# Nanobody substitutions against 4a-hydroxytetrahydrobiopterin dehydratase

The target is 4a-hydroxytetrahydrobiopterin dehydratase from a Betaproteobacteria bacterium.

Target sequence: MTANLKQSIDPNVFVDRLQAALSSMEIHNQAWRIRDTGTMIERHFHFADFRSGFAFMAHMALFSEHLDHHPSWTQDYKNLLITLQTHDLGGLSELDLQWAVEAERLFCTNTR

Starting nanobody, numbered sequentially along the chain: EVQLVESGGGLVQAGGSLRLSCVASGITVSNNELAWYRQPPGNERDWVATIDVDRLFYADSVKGRFTVSRDNAKNTLYLQMNSLEPEDTATYYCWDYDREIWGQGTLVTVSS

In silico complex, binder last:
Amino acid sequence: MTANLKQSIDPNVFVDRLQAALSSMEIHNQAWRIRDTGTMIERHFHFADFRSGFAFMAHMALFSEHLDHHPSWTQDYKNLLITLQTHDLGGLSELDLQWAVEAERLFCTNTR
Amino acid sequence: EVQLVESGGGLVQAGGSLRLSCVASGITVSNNELAWYRQPPGNERDWVATIDVDRLFYADSVKGRFTVSRDNAKNTLYLQMNSLEPEDTATYYCWDYDREIWGQGTLVTVSS
Repeated sequence: MTANLKQSIDPNVFVDRLQAALSSMEIHNQAWRIRDTGTMIERHFHFADFRSGFAFMAHMALFSEHLDHHPSWTQDYKNLLITLQTHDLGGLSELDLQWAVEAERLFCTNTR
Repeated sequence: EVQLVESGGGLVQAGGSLRLSCVASGITVSNNELAWYRQPPGNERDWVATIDVDRLFYADSVKGRFTVSRDNAKNTLYLQMNSLEPEDTATYYCWDYDREIWGQGTLVTVSS
């Protein structure tokens, strides 16, 4: 599955597809931002406490291993900044989309 | 009742500097987790920085150029913006995480 997902996606198409996927899960606040001339996507999450952020990262770390696709991210206390890209394509792919969708699903399920 | 009022926006040349103010009432800036966000024309709100008592956290796009500070006597949060770029053009907002309250915003225009 993952090997066939490494195809470049136009940034405008990527955003539309992300919005559609989130809407189908009744998540209406799309906060991912295109960066670096369309080659990266970025998201800031704020958590109620450190352990909630760490637990989120632990889940997403396991998901990253399953997907064989990993983010660049920084946690500082309650704040998590995430950057996604498909490095060998120099852009965005289905792997970035699937990762972002799972992250939003998990965040919505666990938010407070 | 909490209110946040932003000011200090205006027109500035690329490479210039500007300081924004956010005057709070109903909360104290020293005891609350606050953030700066910005909304570029025709786009969604984008996180800029968070201040939580003793911690500051910045978006990568502004790190090293923007500095958050506060004046507890004036109950005011500041955003010092240096080395401004046209991409920094946006309406800038204060945000209170606990009460989920926005200010009315202040417009910053950076011309090339």

All structures and binding outcomes here are computed rather than measured.

## E33D + D52Y + V53G + L56T

Is this nanobody mutant an upgrade over its parent, the starting design?

Prediction: No, it's a downgrade. In the parent, CDR1 residue E33 hydrogen-bonds to target H46 and forms a salt bridge with target K78, while D52, V53 and L56 in CDR2 make little or no contact. The mutant cannot be placed reliably, so its contacts offer no explanation.

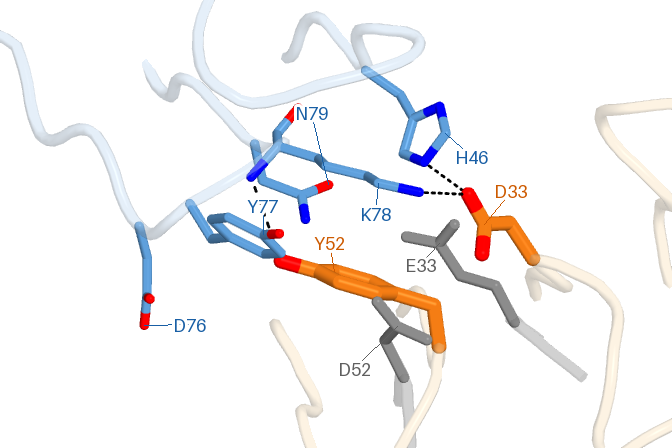
E33D and D52Y near target H46, Y77 and K78, with old side chains gray, new ones orange and target residues blue. In every panel, a dashed line is a polar contact in that particular model; only those that persist from model to model count as bonds in the text.

## T50R + D52G + L56I + Y97F

Is this mutant going to bind the target worse?

Prediction: Yes, far worse. The parent's T50 rests against target N79, and its CDR3 residue Y97 against target H46. No dependable binding arrangement emerges afterward. A long arginine may crowd position 50, but no substitution can be singled out.

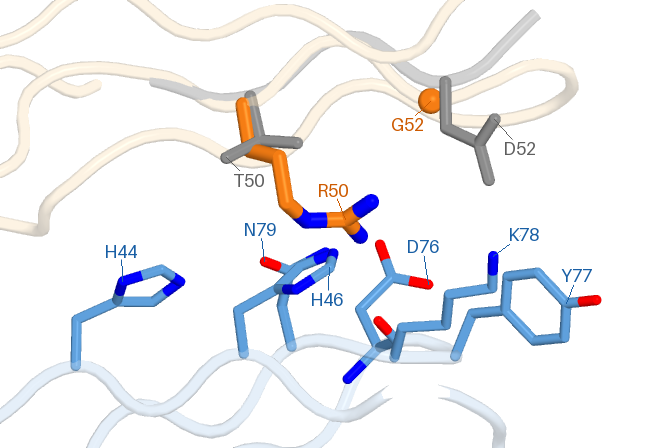
T50R and D52G laid onto the parent's pose, near target H44, K78 and N79.

## Y97D

How would Y97D change the interaction with the target?

Prediction: It would weaken it greatly. The tyrosine lying against target H46 becomes a short, charged aspartate, and the nanobody's placement turns uncertain. That histidine probably needs a broad surface to pack against.

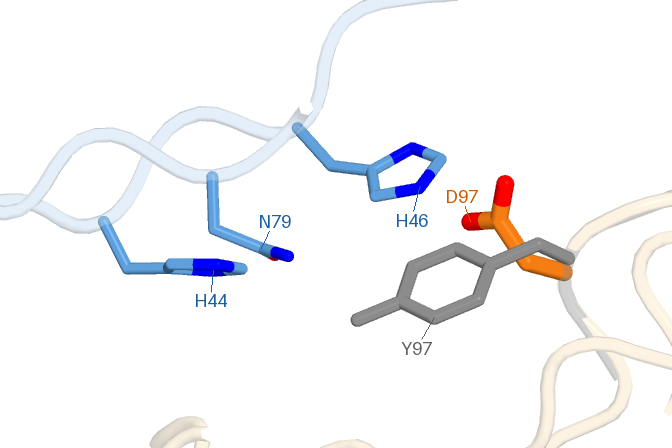
Y97D laid onto the parent's pose, near target H44, H46 and N79.

## E33A + R55Q + L56I + Y97I

Assume these substitutions are introduced. Is binding expected to drop?

Prediction: Yes, sharply. The nanobody loses the charges that pair its E33 with target K78 and its R55 with target D76, plus the ring against target H46. Any of these losses could matter, and no reliable complex is available to inspect.

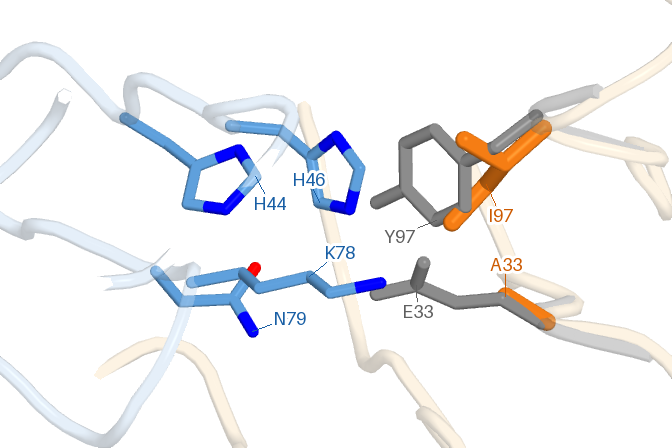
Y97I and E33A overlaid on the parent's pose, near target H46 and K78.

## D52Y

For D52Y, in which direction does binding move, if any?

Prediction: Downward; binding deteriorates. Nanobody D52 only grazes target Y77 and K78, and the mutant has no well-defined placement. Tyrosine may be too bulky here, or a negative charge near the lysine may be useful.

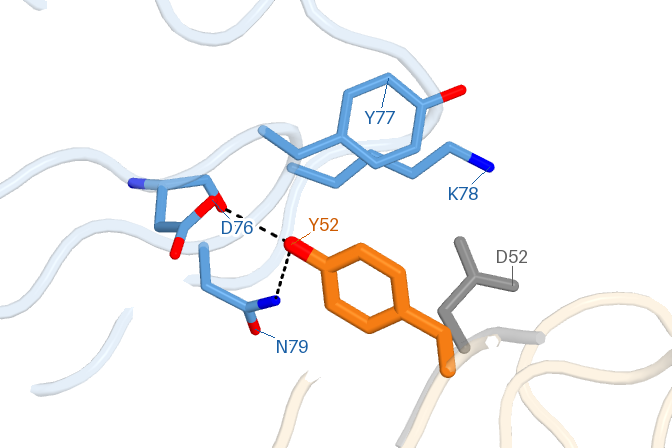
D52Y beside target D76, Y77, K78 and N79.

## D98E

Does D98E improve binding, or is it a liability?

Prediction: Neither; it's about neutral. This CDR3 residue keeps its charge and has no lasting contact with the target at either length. The starting design remains the parent.

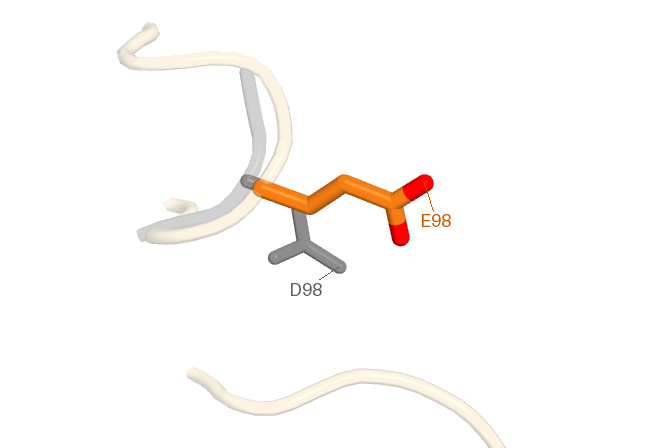
D98E, with no target residue close enough to draw.

## E33D + T50S + F57Y + D98E

Is this combination an upgrade over the parent for binding?

Prediction: Yes, it's an upgrade, and it becomes the parent. Nanobody D33, though shorter, keeps the hydrogen bond and packing with target H46 and the salt bridge with target K78. In CDR2, S50 only brushes target H44 and N79, while Y57 retains packing against target D76 and N79 but gives up T74 and L81.

In the framework, W47 loses contact with target L81, and D60 no longer sits near the like-charged target E42. Reduced repulsion might help, but no single substitution can be credited.

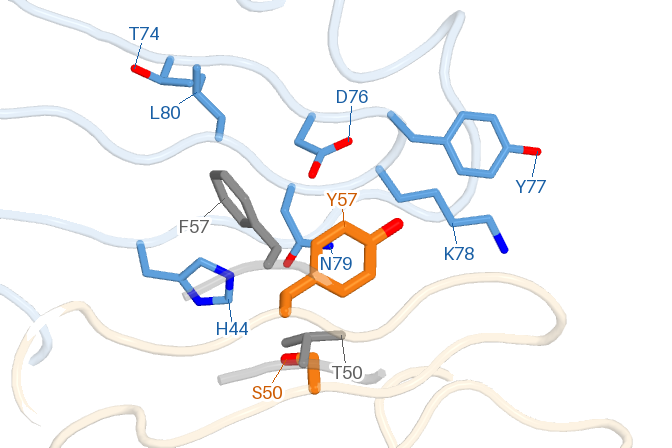
F57Y and T50S near target H44, T74, D76 and N79.

## Y97D

Is Y97D going to make this new parent bind worse?

Prediction: Yes, much worse. Removing the ring that meets target H46 again leaves no convincing complex. The inherited substitutions apparently do not compensate for its loss.

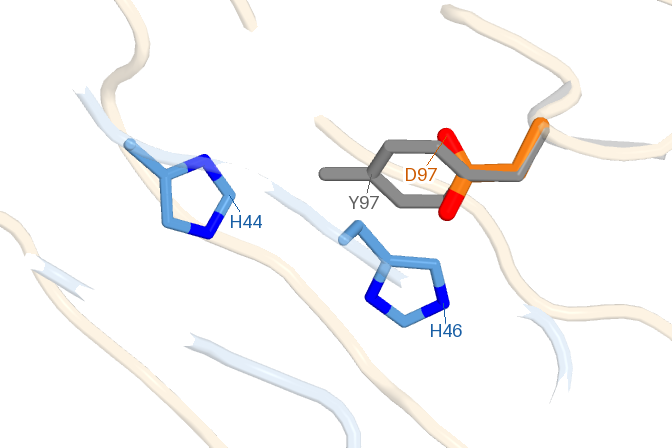
Y97D overlaid on the parent's pose, beside target H44 and H46.

## D33G + D52S + R55A + Y97P

How would these substitutions change the interaction?

Prediction: They would weaken it severely. They remove the side chains that bridge to target K78 and D76 and lie against target H46 and Y77. Glycine and proline may also reshape the nanobody's loops, but the mutant's position is unresolved and the effects cannot be separated.

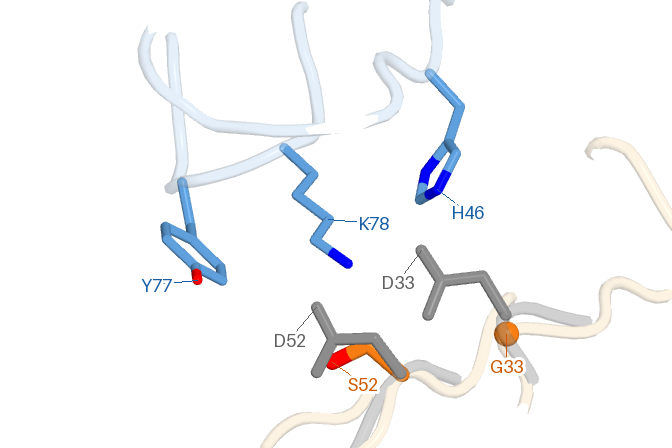
D33G and D52S laid onto the parent's pose, near target H46, Y77 and K78.

## Y97T

Assume Y97T is introduced. Is binding expected to drop?

Prediction: Yes, steeply. Threonine has a hydroxyl but lacks the reach and flat face that tyrosine presents to target H46, and the mutant finds no clear placement. Since a neutral residue fails as aspartate does, the missing ring is a likelier cause than charge alone.

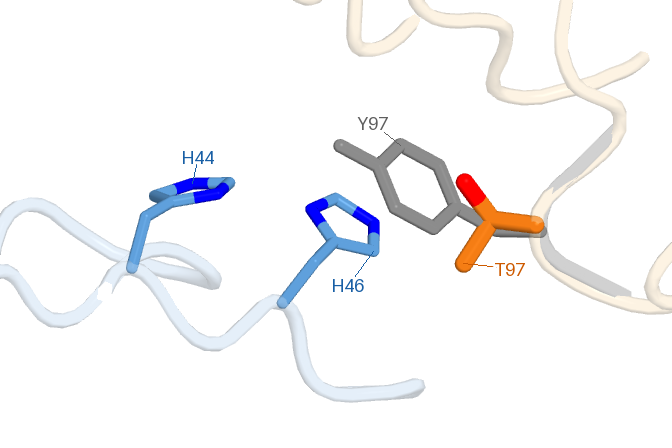
Y97T superimposed on the parent's pose, beside target H44 and H46.

## D33S

For D33S, what is the direction of any change in binding?

Prediction: Downward, by a large margin. Nanobody D33 engages both H46 and K78 on the target. Serine can form hydrogen bonds but not a salt bridge, so the carboxylate probably matters, although the mutant's own contacts are uncertain.

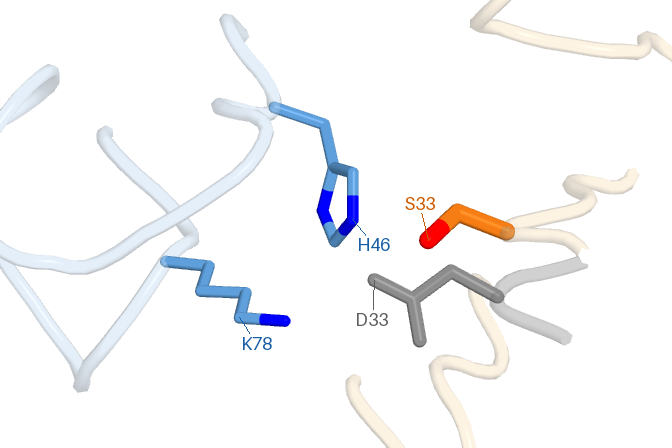
D33S beside target H46 and K78.

## E100Q

Does E100Q improve binding, or is it a liability?

Prediction: It improves binding and is carried forward. This CDR3 position loses a negative charge but makes no consistent target contact before or after. Elsewhere, nanobody E44 stops touching target Q30, and nanobody D60 again lies near target E42. These contacts do not explain the gain.

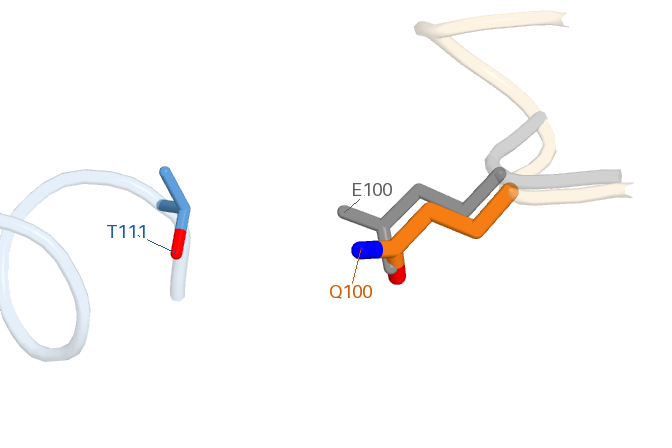
E100Q with target T111.

## V53P

Is V53P an upgrade over the parent for binding?

Prediction: Yes, it's an upgrade, and the proline is kept. Neither residue at this CDR2 position steadily touches the target, but neighboring D54 now hydrogen-bonds to and rests against target Y77. Nanobody W47 also gains contact with target N79, and nanobody D60 is no longer close to target E42. Proline restricts the backbone and may hold the loop in a shape that presents D54.

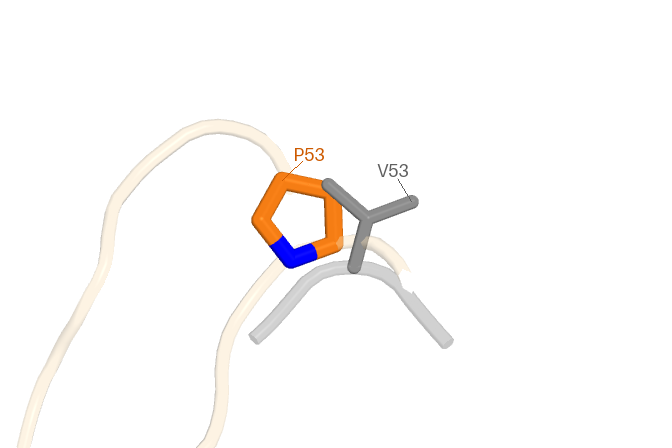
V53P, with no target residue near enough to show.

## D33V

Is the D33V mutant going to bind the target worse?

Prediction: Yes, far worse. Valine's nonpolar side chain can supply neither the hydrogen bond to target H46 nor the charge for target K78, and no trustworthy complex results. Together with D33S, this suggests that the site needs an acid.

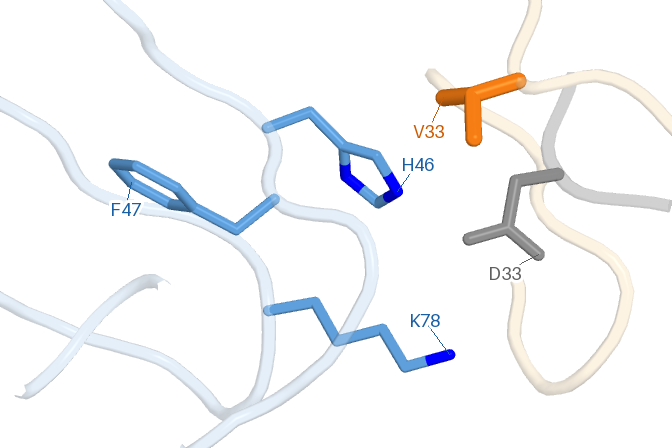
D33V beside target H46, F47 and K78.

## S50G + R55L + Y57F + Y97S

How would this set change the interaction with the target?

Prediction: It would weaken it greatly. In the parent, S50 makes only glancing contact, R55 pairs with target D76, and Y57 lies across target H46, D76, Y77 and N79. The mutant's contacts cannot be assigned. Losing the Y97 ring against target H46 is a plausible contributor, as is losing the R55 charge, but neither is isolated here.

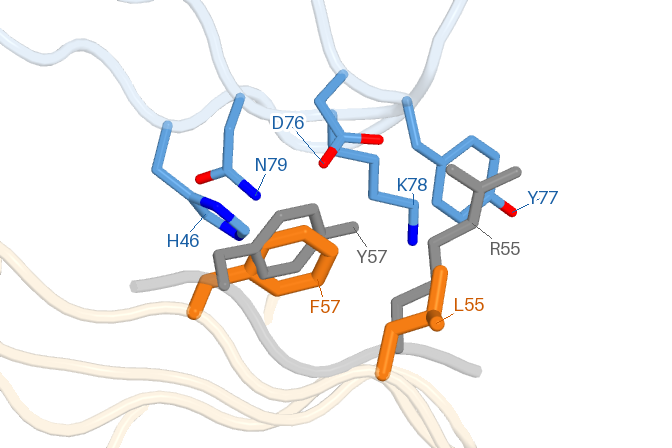
Y57F and R55L near target H46, D76, Y77 and N79.

## R55S

Assume R55S is introduced alone. Is binding expected to drop?

Prediction: Yes, sharply. Nanobody R55 forms a salt bridge with target D76 and leans on target Y77, whereas serine keeps no stable contact. Nanobody D54 also loses its hydrogen bond to target Y77, and nanobody D52 and W47 lose their packing with target K78 and N79, respectively. The long, positive arginine seems to anchor the surrounding interface.

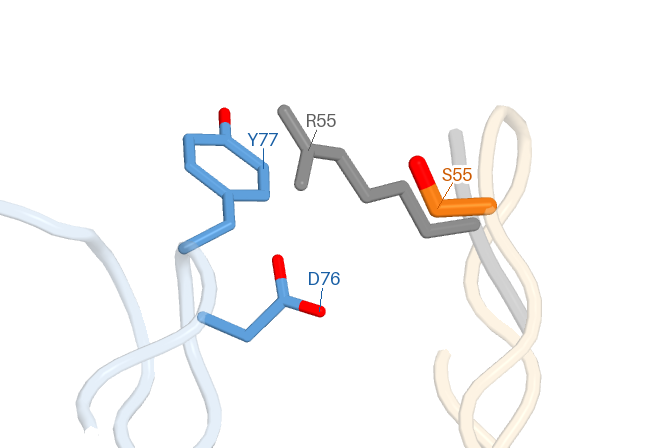
R55S beside target D76 and Y77.

## D33A + D52F + Y57W + Y97L

For this mutant, which way does binding move, if at all?

Prediction: Downward; it deteriorates severely. The nanobody loses the acid and the ring that meet target H46. Larger aromatics also replace its D52, which rests on target K78, and its Y57. Lost contacts and crowding could both contribute, but the bound geometry is too uncertain to tell.

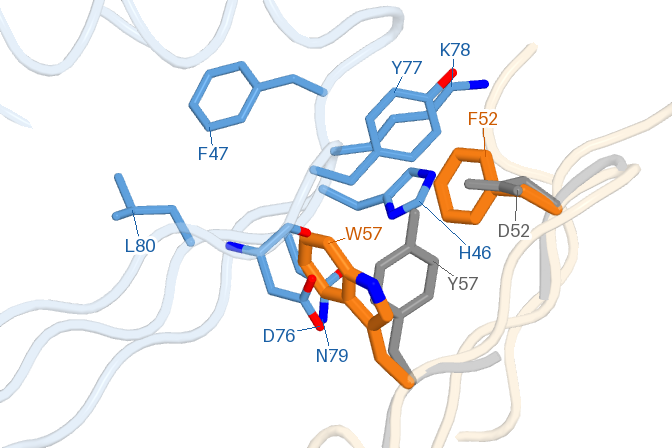
Y57W and D52F laid onto the parent's pose, near target H46, Y77, K78 and N79.

## E33D + T50S + V53P + F57Y + D98E + E100Q

The best design carries these substitutions and is predicted to bind far better than the starting nanobody, with moderate confidence in its modelled interface.

Final sequence: EVQLVESGGGLVQAGGSLRLSCVASGITVSNNDLAWYRQPPGNERDWVASIDPDRLYYADSVKGRFTVSRDNAKNTLYLQMNSLEPEDTATYYCWDYERQIWGQGTLVTVSS

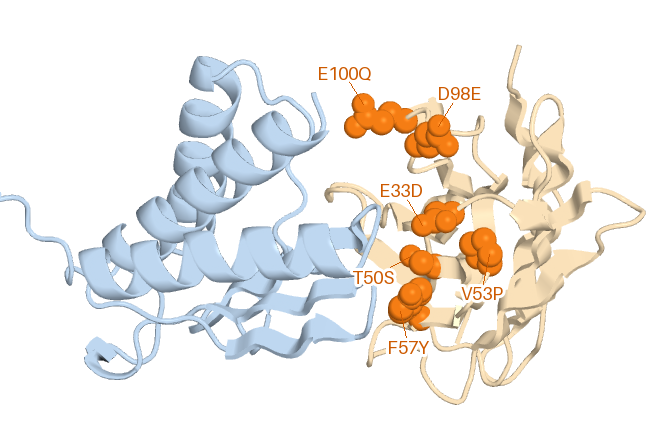
The final complex, with the target pale blue, the nanobody pale orange and side chains that differ from the start as orange spheres.

The predictions favor a nanobody with an acid at position 33 for target H46 and K78, arginine at 55 for target D76 and Y77, and tyrosine at 97 against target H46. Around these, nanobody Y57 spreads over the same patch, framework W47 covers target H44 and N79, and framework D46 pairs with target R35. Proline at 53 and glutamine at 100 are also favored without steady contacts of their own, the proline perhaps by positioning D54 against target Y77.

The predictions argue against serine or valine at nanobody position 33, tyrosine at 52, serine at 55, and aspartate or threonine at 97.